The target is a bacterial non-canonical purine NTP pyrophosphatase.

Target sequence: MFIYLVTRNQGKLKAAQNAFTAAGIELRTVEKDYPEIQADTSLEIAKFTALQVTKELNYPAVREDHSLFIHALNYPGPYTNYIEKRVSPEKLLEILSHYSDRNGHFEVSTVYVEPSGETFEYTFQVPMTFGTEVKGENAKGWNGLIRLGEETRAITEYPEEERLHLWNQGYQKVADYLASKAQNLVCS

Starting minibinder sequence: QEDEREERRRRDEREIEQLERVAEPLEREKDRVKKRIRSALRSSDGDNEESREELRELWALLKFLTEIIREVKKEIEELKRRIREREEQ

A model of the two together, with the target as the first chain:
Amino acid sequence: MFIYLVTRNQGKLKAAQNAFTAAGIELRTVEKDYPEIQADTSLEIAKFTALQVTKELNYPAVREDHSLFIHALNYPGPYTNYIEKRVSPEKLLEILSHYSDRNGHFEVSTVYVEPSGETFEYTFQVPMTFGTEVKGENAKGWNGLIRLGEETRAITEYPEEERLHLWNQGYQKVADYLASKAQNLVCS
Amino acid sequence: QEDEREERRRRDEREIEQLERVAEPLEREKDRVKKRIRSALRSSDGDNEESREELRELWALLKFLTEIIREVKKEIEELKRRIREREEQ
């Protein structure tokens, strides 16, 4: 069995492979760019794209979207992709200097869709805190400021493999859902 | 070349639409923050450290939202300008 994974992000690809390989599910990436919408939640954003891909290819697809919430600001949320690309980590530190609260979290929504319209959705959170200085050279976006969970190092300070277990949670739930579906069909 | 120009125009128009959708909730939040600041300034019991901290946080949030909205609008106008220039050529 294979499914389409709608991403060009290598971190998301690795997290998905980590989850689906153990379940015997082959991932295939989509060659075409699909427009990303803005919506009120990451779930809506992920679902929109997964539905488009599934309808166009007439085959099951999975899509994931991430929202970062800075607790002091209750923002950027579902606008994270836009804001992170345009607000430097140095500028973010300047803004945060007016607040004592350095907590935040990622809200991550993973959506699986079949051509029939059957869907499976899962949303989870990854807690984080903002550091006081930018760590690492050539950090993407705010990664030099972000400390995940109980980790004291910024994302840029350790190998990606050490954090895949934080990001693969939604893909793992999709894999579990598909395994459960396959077992029910055999017993029927 | 004509297909390439039309494709670039469609991409720019889609990006404008996306940026407009980003701007709308920012403007609403900015208005809400302004109202909260006005309310806090009218309170006669607002002269303590907790109230002063709240006002500092509200002003910082207002500054942040104002700057982001300005950048979004600037990008929208730049994309519109590029579309106009291509159509004039």

All structures and binding effects described here are computed predictions, not experimental measurements.

## Position 72

Is binding to the target worse or better with a substitution of the binder's valine 72 to serine?

Prediction: Neither; it is about unchanged. The binder cannot be placed reliably on the target with either side chain at this helix 2 position, so there are no contacts to compare. The starting design remains the template, the best design so far, from which each mutant is made.

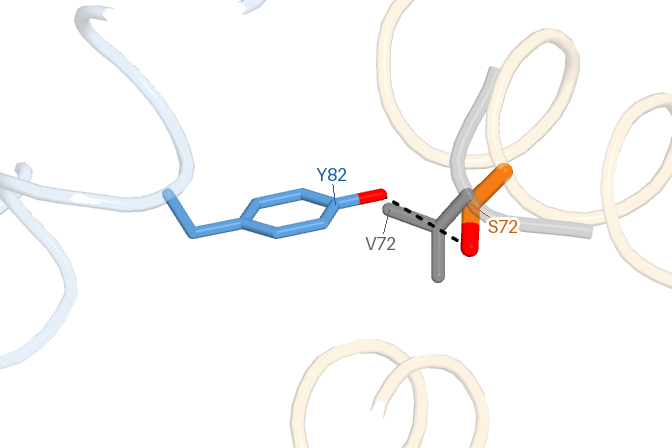
Valine 72 to serine near target Tyr82, with the old side chain in gray, the new one in orange and the target in blue. Only one of the repeated predictions is pictured each time, with dashes for its possible hydrogen bonds; the text follows the consensus of the predictions, so the two can differ.

## Positions 60, 64, 67 and 72

Does changing alanine 60 to serine, phenylalanine 64 to asparagine, glutamate 67 to alanine and valine 72 to aspartate improve or worsen binding?

Prediction: It worsens it. Neither design has a dependable binding mode, so contacts cannot explain why. Three of these helix 2 substitutions replace nonpolar side chains with polar ones, which may remove useful hydrophobic surface. None is kept.

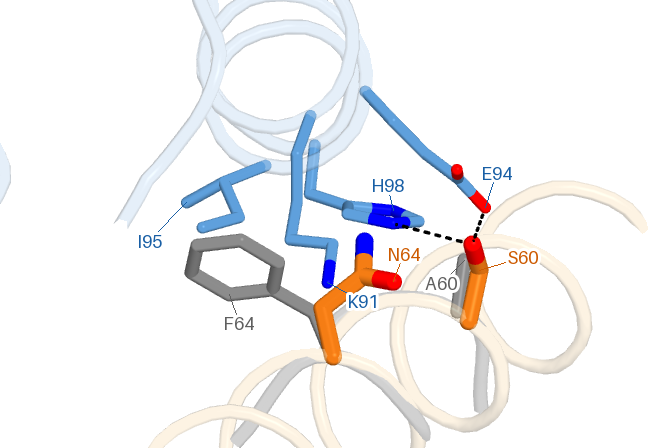
Phenylalanine 64 to asparagine and alanine 60 to serine near target Lys91, Glu94, Ile95 and His98, with the old binder laid onto the new pose.

## Position 60

In terms of binding, is the alanine 60 to valine mutant an improvement or a regression?

Prediction: Neither; it performs on par with the template. A slightly larger nonpolar side chain on helix 2 leaves the binder's placement uncertain, and Ala60 stays.

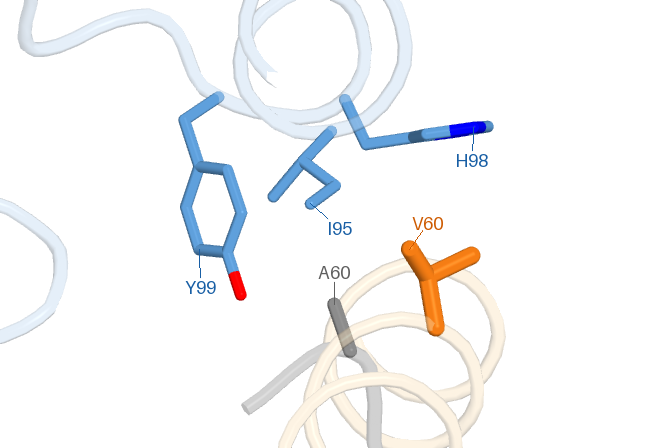
Alanine 60 to valine, with target Ile95, His98 and Tyr99.

## Positions 17, 21 and 25

Which describes the mutant with glutamate 17 to histidine, arginine 21 to lysine and proline 25 to asparagine: stronger binder, weaker binder, or no change?

Prediction: A much stronger binder. With these helix 1 substitutions, the modelled complex becomes well defined. Binder Lys21 lies against target Gln38 and hydrogen bonds to its backbone. Binder Asn25 hydrogen bonds to target Tyr75 and rests on Tyr79, while His17 makes no lasting contact with the target.

Proline lacks the backbone NH that a helix uses for hydrogen bonding, so replacing it may also let helix 1 take a more regular shape. No single substitution can be credited, and all three enter the template.

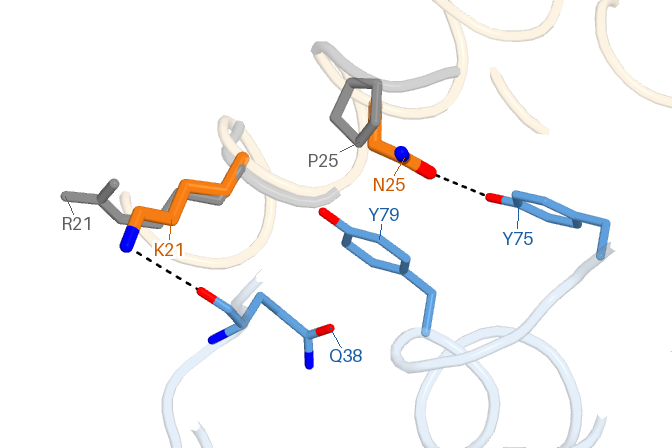
Arginine 21 to lysine and proline 25 to asparagine, with target Gln38, Tyr75 and Tyr79.

## Position 19

Does leucine 19 to glutamine compromise binding relative to the template?

Prediction: Yes, severely. Leu19 on binder helix 1 sits against target Tyr82, and with glutamine there the binder no longer has a clear placement. A polar amide is probably a poor replacement for leucine's hydrocarbon against the aromatic ring. Leu19 stays.

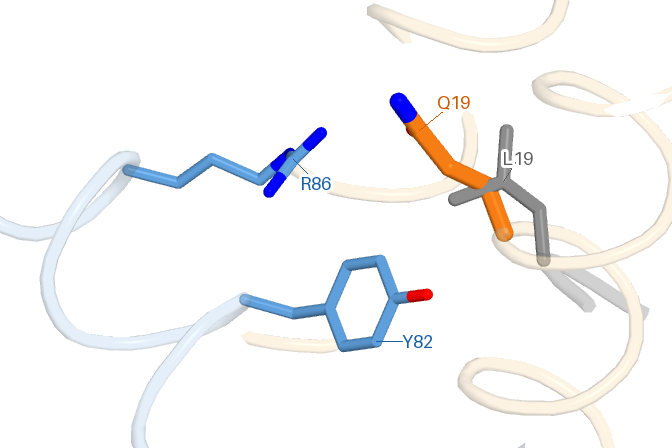
Leucine 19 to glutamine, with target Tyr82 and Arg86.

## Positions 21, 28, 57 and 64

Is binding worse or better with lysine 21 to alanine, arginine 28 to phenylalanine, glutamate 57 to aspartate and phenylalanine 64 to methionine?

Prediction: Far worse. On the template's helix 1, Lys21 bonds to the backbone of target Gln38, and Arg28 only grazes target Tyr79. On helix 2, Glu57 leans on target Tyr99 and makes a backbone hydrogen bond with it, while Phe64 nestles among target Val87, Lys91 and Ile95.

The mutant has no reliable binding mode. Losing the lysine's reach or the ring at position 64 could contribute, but the effects cannot be separated. The template is unchanged.

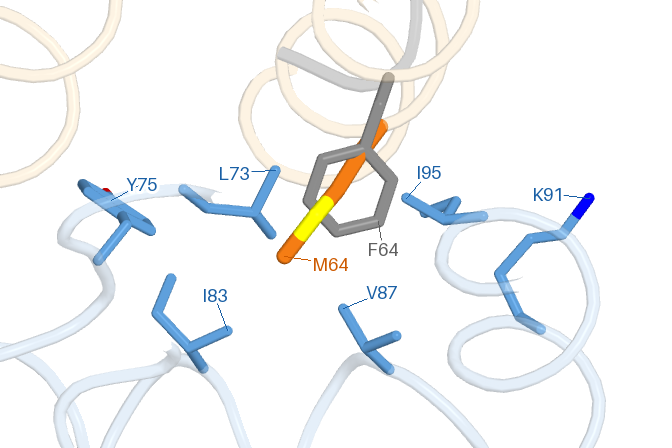
Phenylalanine 64 to methionine, with target Leu73, Tyr75, Ile83, Val87, Lys91 and Ile95.

## Position 18

Can you tell whether glutamine 18 to asparagine improves or worsens binding?

Prediction: It improves it. Gln18 on binder helix 1 touches target Ile37 and hydrogen bonds to the backbone of Gln38. Asn18 keeps these interactions, also bonds to the backbone of target Glu36, and fits against Gln38. The same amide on a side chain one carbon shorter seems to match this target loop more closely.

Elsewhere, binder Glu15 gains a hydrogen bond to target Tyr82 and binder Arg28 gains a salt bridge with target Asp40, although binder Lys21 loses its bond to the loop. Asn18 is carried forward.

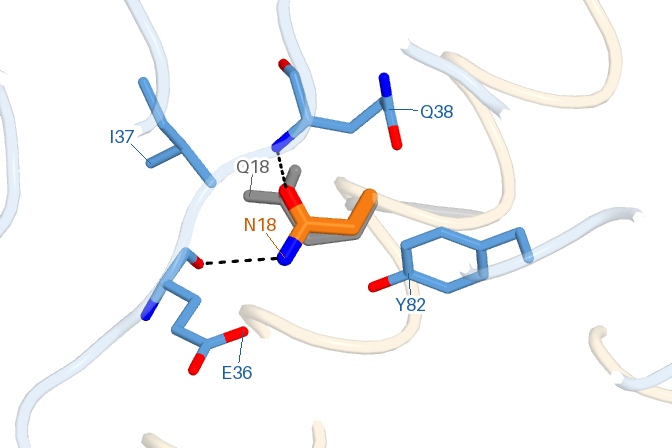
Glutamine 18 to asparagine, with target Glu36, Ile37, Gln38 and Tyr82.

## Position 25

Is the asparagine 25 to aspartate mutant an improvement or a regression over the template?

Prediction: A large regression. Asn25 on binder helix 1 hydrogen bonds to target Tyr75 and contacts both Tyr75 and Tyr79. Aspartate has nearly the same shape, and it touches and hydrogen bonds to Tyr79, but it brings a negative charge close to target Asp40. Repulsion is a likely cause of the decline.

Binder Lys21 now meets target Ala39 and takes over the salt bridge to Asp40 from Arg28. The binder also loses the bond from Glu15 to target Tyr82 and the contact of Glu29 with target Tyr75. Asn25 stays.

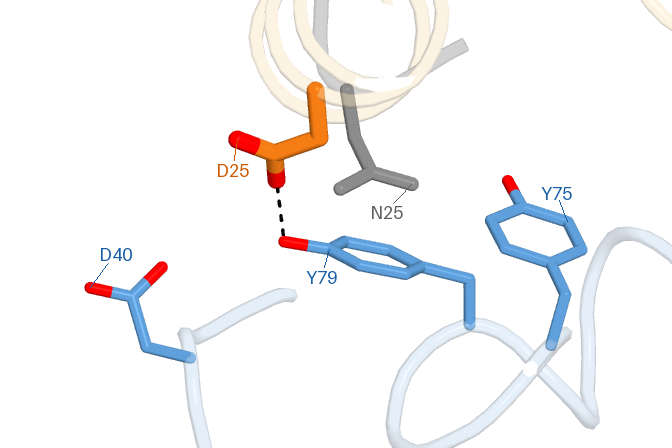
Asparagine 25 to aspartate, with target Asp40, Tyr75 and Tyr79.

## Positions 14, 18, 57 and 64

Do arginine 14 to tyrosine, asparagine 18 to glutamine, glutamate 57 to glutamine and phenylalanine 64 to tyrosine together give a stronger binder, a weaker binder, or no change?

Prediction: A much weaker binder. Some contacts are added: binder Tyr14 touches target Glu36 as well as Pro35, and binder Gln57 bonds to the backbone of target His98 while still holding Tyr99. However, Gln18 gives up the bond to the backbone of target Glu36. Tyr64 stays on target Ile95 but leaves Val87 and Lys91 to hydrogen bond with Glu94. Binder Glu15 and Asn25 lose their bonds to target Tyr82 and Tyr75, respectively.

Glutamine 18 is already disfavored in isolation, so it probably accounts for part of the loss. The hydroxyl of Tyr64 may also draw the ring off its hydrophobic patch. None of the substitutions is kept.

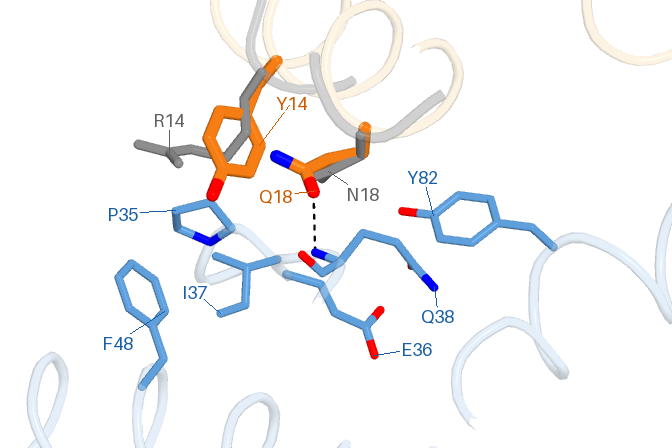
Asparagine 18 to glutamine and arginine 14 to tyrosine, with target Pro35, Glu36, Ile37, Gln38, Phe48 and Tyr82.

## Positions 29, 59, 61 and 71

Does combining glutamate 29 to leucine, tryptophan 59 to arginine, leucine 61 to phenylalanine and glutamate 71 to isoleucine compromise binding?

Prediction: No, it is an improvement. On binder helix 2, Leu61 only brushes target Leu73, Ile95 and Tyr99, whereas the larger Phe61 settles against Leu73 and Ile95. Ile71 reaches target Arg86, where Glu71 has no stable partner. Position 29 on helix 1 contacts target Tyr75 with either side chain, and neither residue at 59 engages the target consistently. Binder Lys21 regains its bond to the backbone of target Gln38, and binder Arg28 loses its salt bridge with target Asp40.

Fuller nonpolar packing plausibly explains the gain, though no substitution is tested alone. All four join the template.

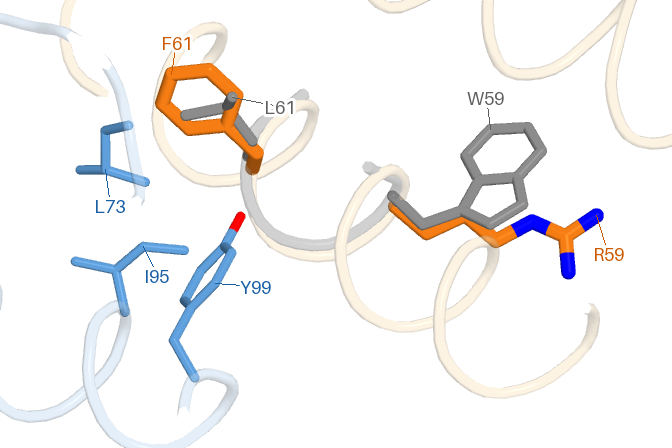
Leucine 61 to phenylalanine and tryptophan 59 to arginine, with target Leu73, Ile95 and Tyr99.

## Positions 18, 29, 57 and 68

Is binding worse or better with asparagine 18 to histidine, leucine 29 to phenylalanine, glutamate 57 to methionine and isoleucine 68 to serine?

Prediction: Far worse. All four template residues touch the target: Asn18 bonds to the loop backbone and Tyr82, Leu29 meets Tyr75, Glu57 meets Tyr99, and Ile68 meets Val87. The mutant cannot be positioned with confidence. Histidine may be too bulky for the loop, and serine too small and polar to cover target Val87, but the cause is unresolved. The template stands.

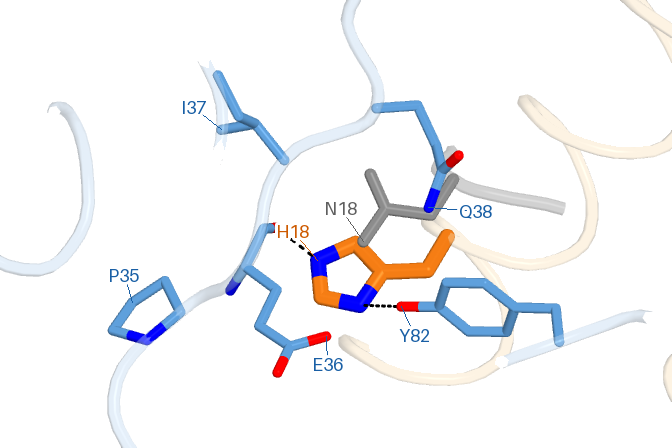
Asparagine 18 to histidine, with target Pro35, Glu36, Ile37, Gln38 and Tyr82.

## Position 65

Does leucine 65 to asparagine improve or worsen binding to the target?

Prediction: It worsens it greatly. Leu65 on binder helix 2 has no persistent target contact, and Asn65 only skims target Tyr75. Other interactions shift, however: binder Phe61 and Phe64 now touch that tyrosine, Glu15 loses its bond to target Tyr82, and Ile71 leaves target Arg86.

These changes suggest that leucine supports the binder's own fold, holding the helices in an arrangement that polar asparagine, a poor helix former, cannot maintain. Leu65 stays.

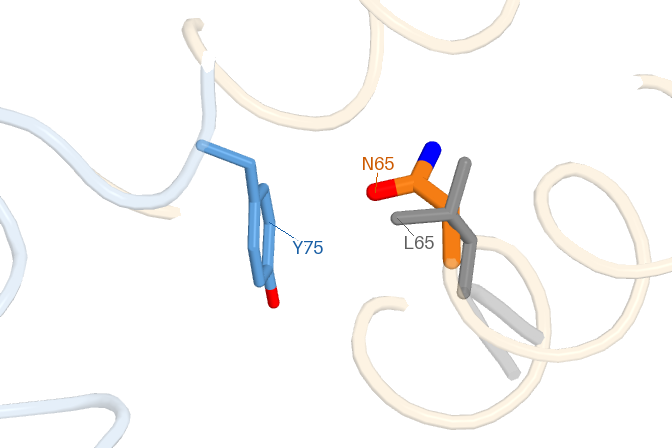
Leucine 65 to asparagine, with target Tyr75.

## Position 64

In terms of binding, is phenylalanine 64 to leucine an improvement or a regression?

Prediction: A regression. Leu64 on binder helix 2 touches the same target residues as phenylalanine, namely Val87, Lys91 and Ile95, while binder Lys21 loses its bond to the backbone of target Gln38. The local contacts do not explain the result, though the broad aromatic ring may cover this patch more fully. Phe64 stays.

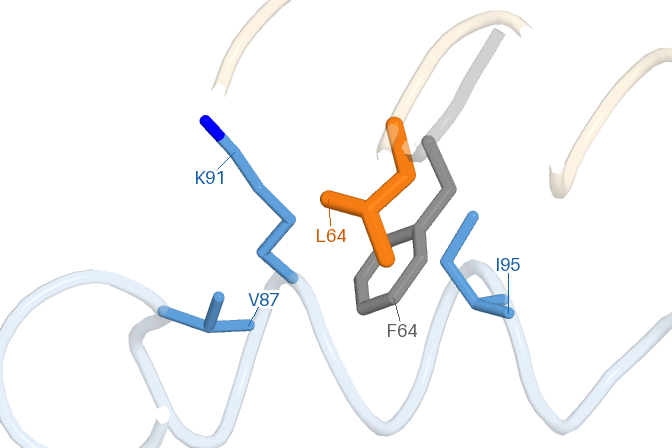
Phenylalanine 64 to leucine, with target Val87, Lys91 and Ile95.

## Positions 15, 25 and 64

Where does the mutant with glutamate 15 to asparagine, asparagine 25 to arginine and phenylalanine 64 to leucine belong: stronger binder, weaker binder, or no change?

Prediction: A much weaker binder. In the template, Glu15 hydrogen bonds to target Tyr82, Asn25 rests on target Tyr79, and Phe64 covers the patch around target Val87. The mutant has no well-defined position on the target. Leucine 64 alone costs less, so one or both helix 1 substitutions probably add to the loss. Asparagine may be too short at 15, or arginine too large at 25. None is kept.

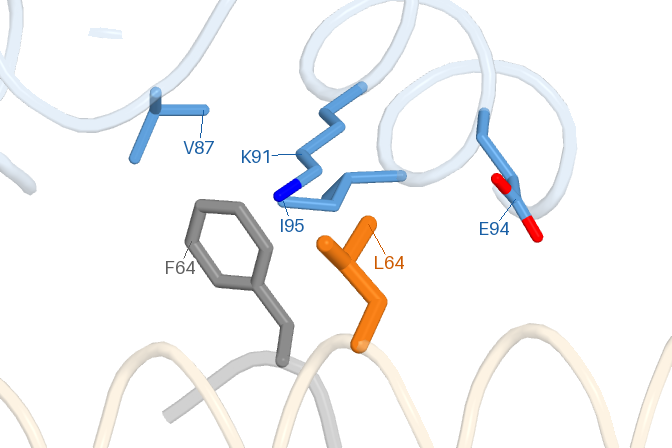
Phenylalanine 64 to leucine, with target Val87, Lys91, Glu94 and Ile95.

## Position 86

Does changing the binder's arginine 86 to valine compromise binding relative to the template?

Prediction: No, it roughly matches it. This position near the end of helix 2 makes no sustained target contact with either side chain. Binder Glu15 gains a salt bridge with the target's own Arg86, but without a clear benefit, and the template is retained.

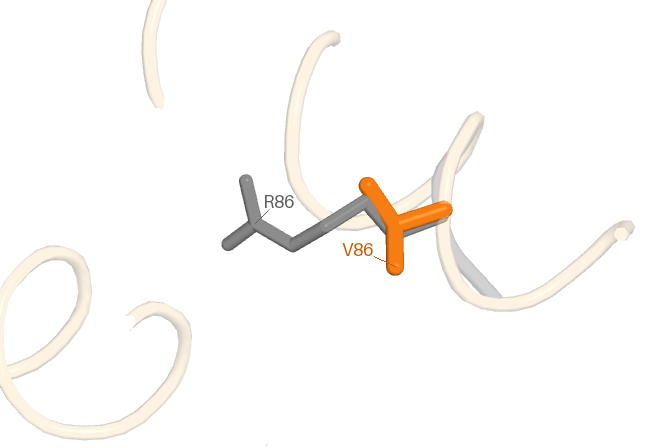
Binder arginine 86 to valine, with no target residue close enough to be drawn.

## What the predictions favor

The best design overall carries His17, Asn18, Lys21, Asn25, Leu29, Arg59, Phe61 and Ile71, and is predicted to bind far better than the starting design.

Final sequence: QEDEREERRRRDEREIHNLEKVAENLERLKDRVKKRIRSALRSSDGDNEESREELRELRAFLKFLTEIIRIVKKEIEELKRRIREREEQ

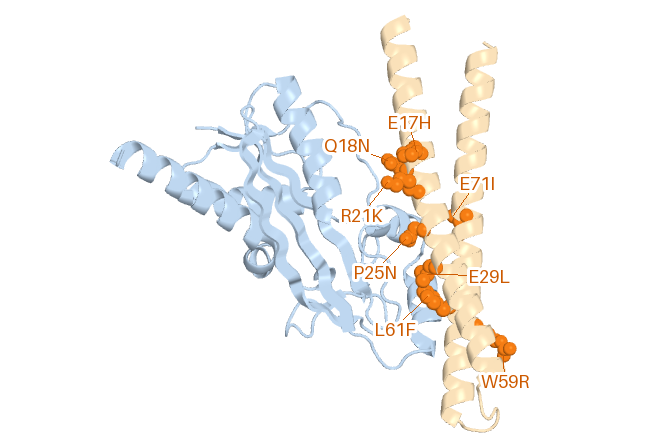
The whole final complex, with the target in pale blue, the binder in pale orange and the side chains that differ from the start as orange spheres.

On binder helix 1, the predictions favor polar side chains facing the target loop from Pro35 to Gln38. The clearest case is position 18, where asparagine bonds to the loop backbone and outperforms glutamine, flanked by Arg14 and Lys21. Nonpolar Leu19, Val22, Leu26 and Leu29 cover the target surface formed by Tyr75, Tyr79, Tyr82 and Ile83. Binder Glu15 adds a hydrogen bond to target Tyr82, and small, neutral Asn25 sits against target Tyr79.

On helix 2, they favor large hydrophobic side chains: Phe64 against target Val87, Lys91 and Ile95, Phe61 against target Leu73 and Ile95, and Ile68 and Ile71 against target Val87 and Arg86, respectively. Of these, only Phe64 is tested alone. Around them, binder Glu57 meets target Tyr99, and binder Glu67 and Glu75 form salt bridges with target Lys91 and Arg86.

The predictions argue against polar amides in place of Leu19 or Leu65, even though the latter has no steady hold on the target. They also disfavor trading the ring at 64 for leucine, putting a negative charge at 25 near target Asp40 and, less certainly, leaving a proline at that position in helix 1.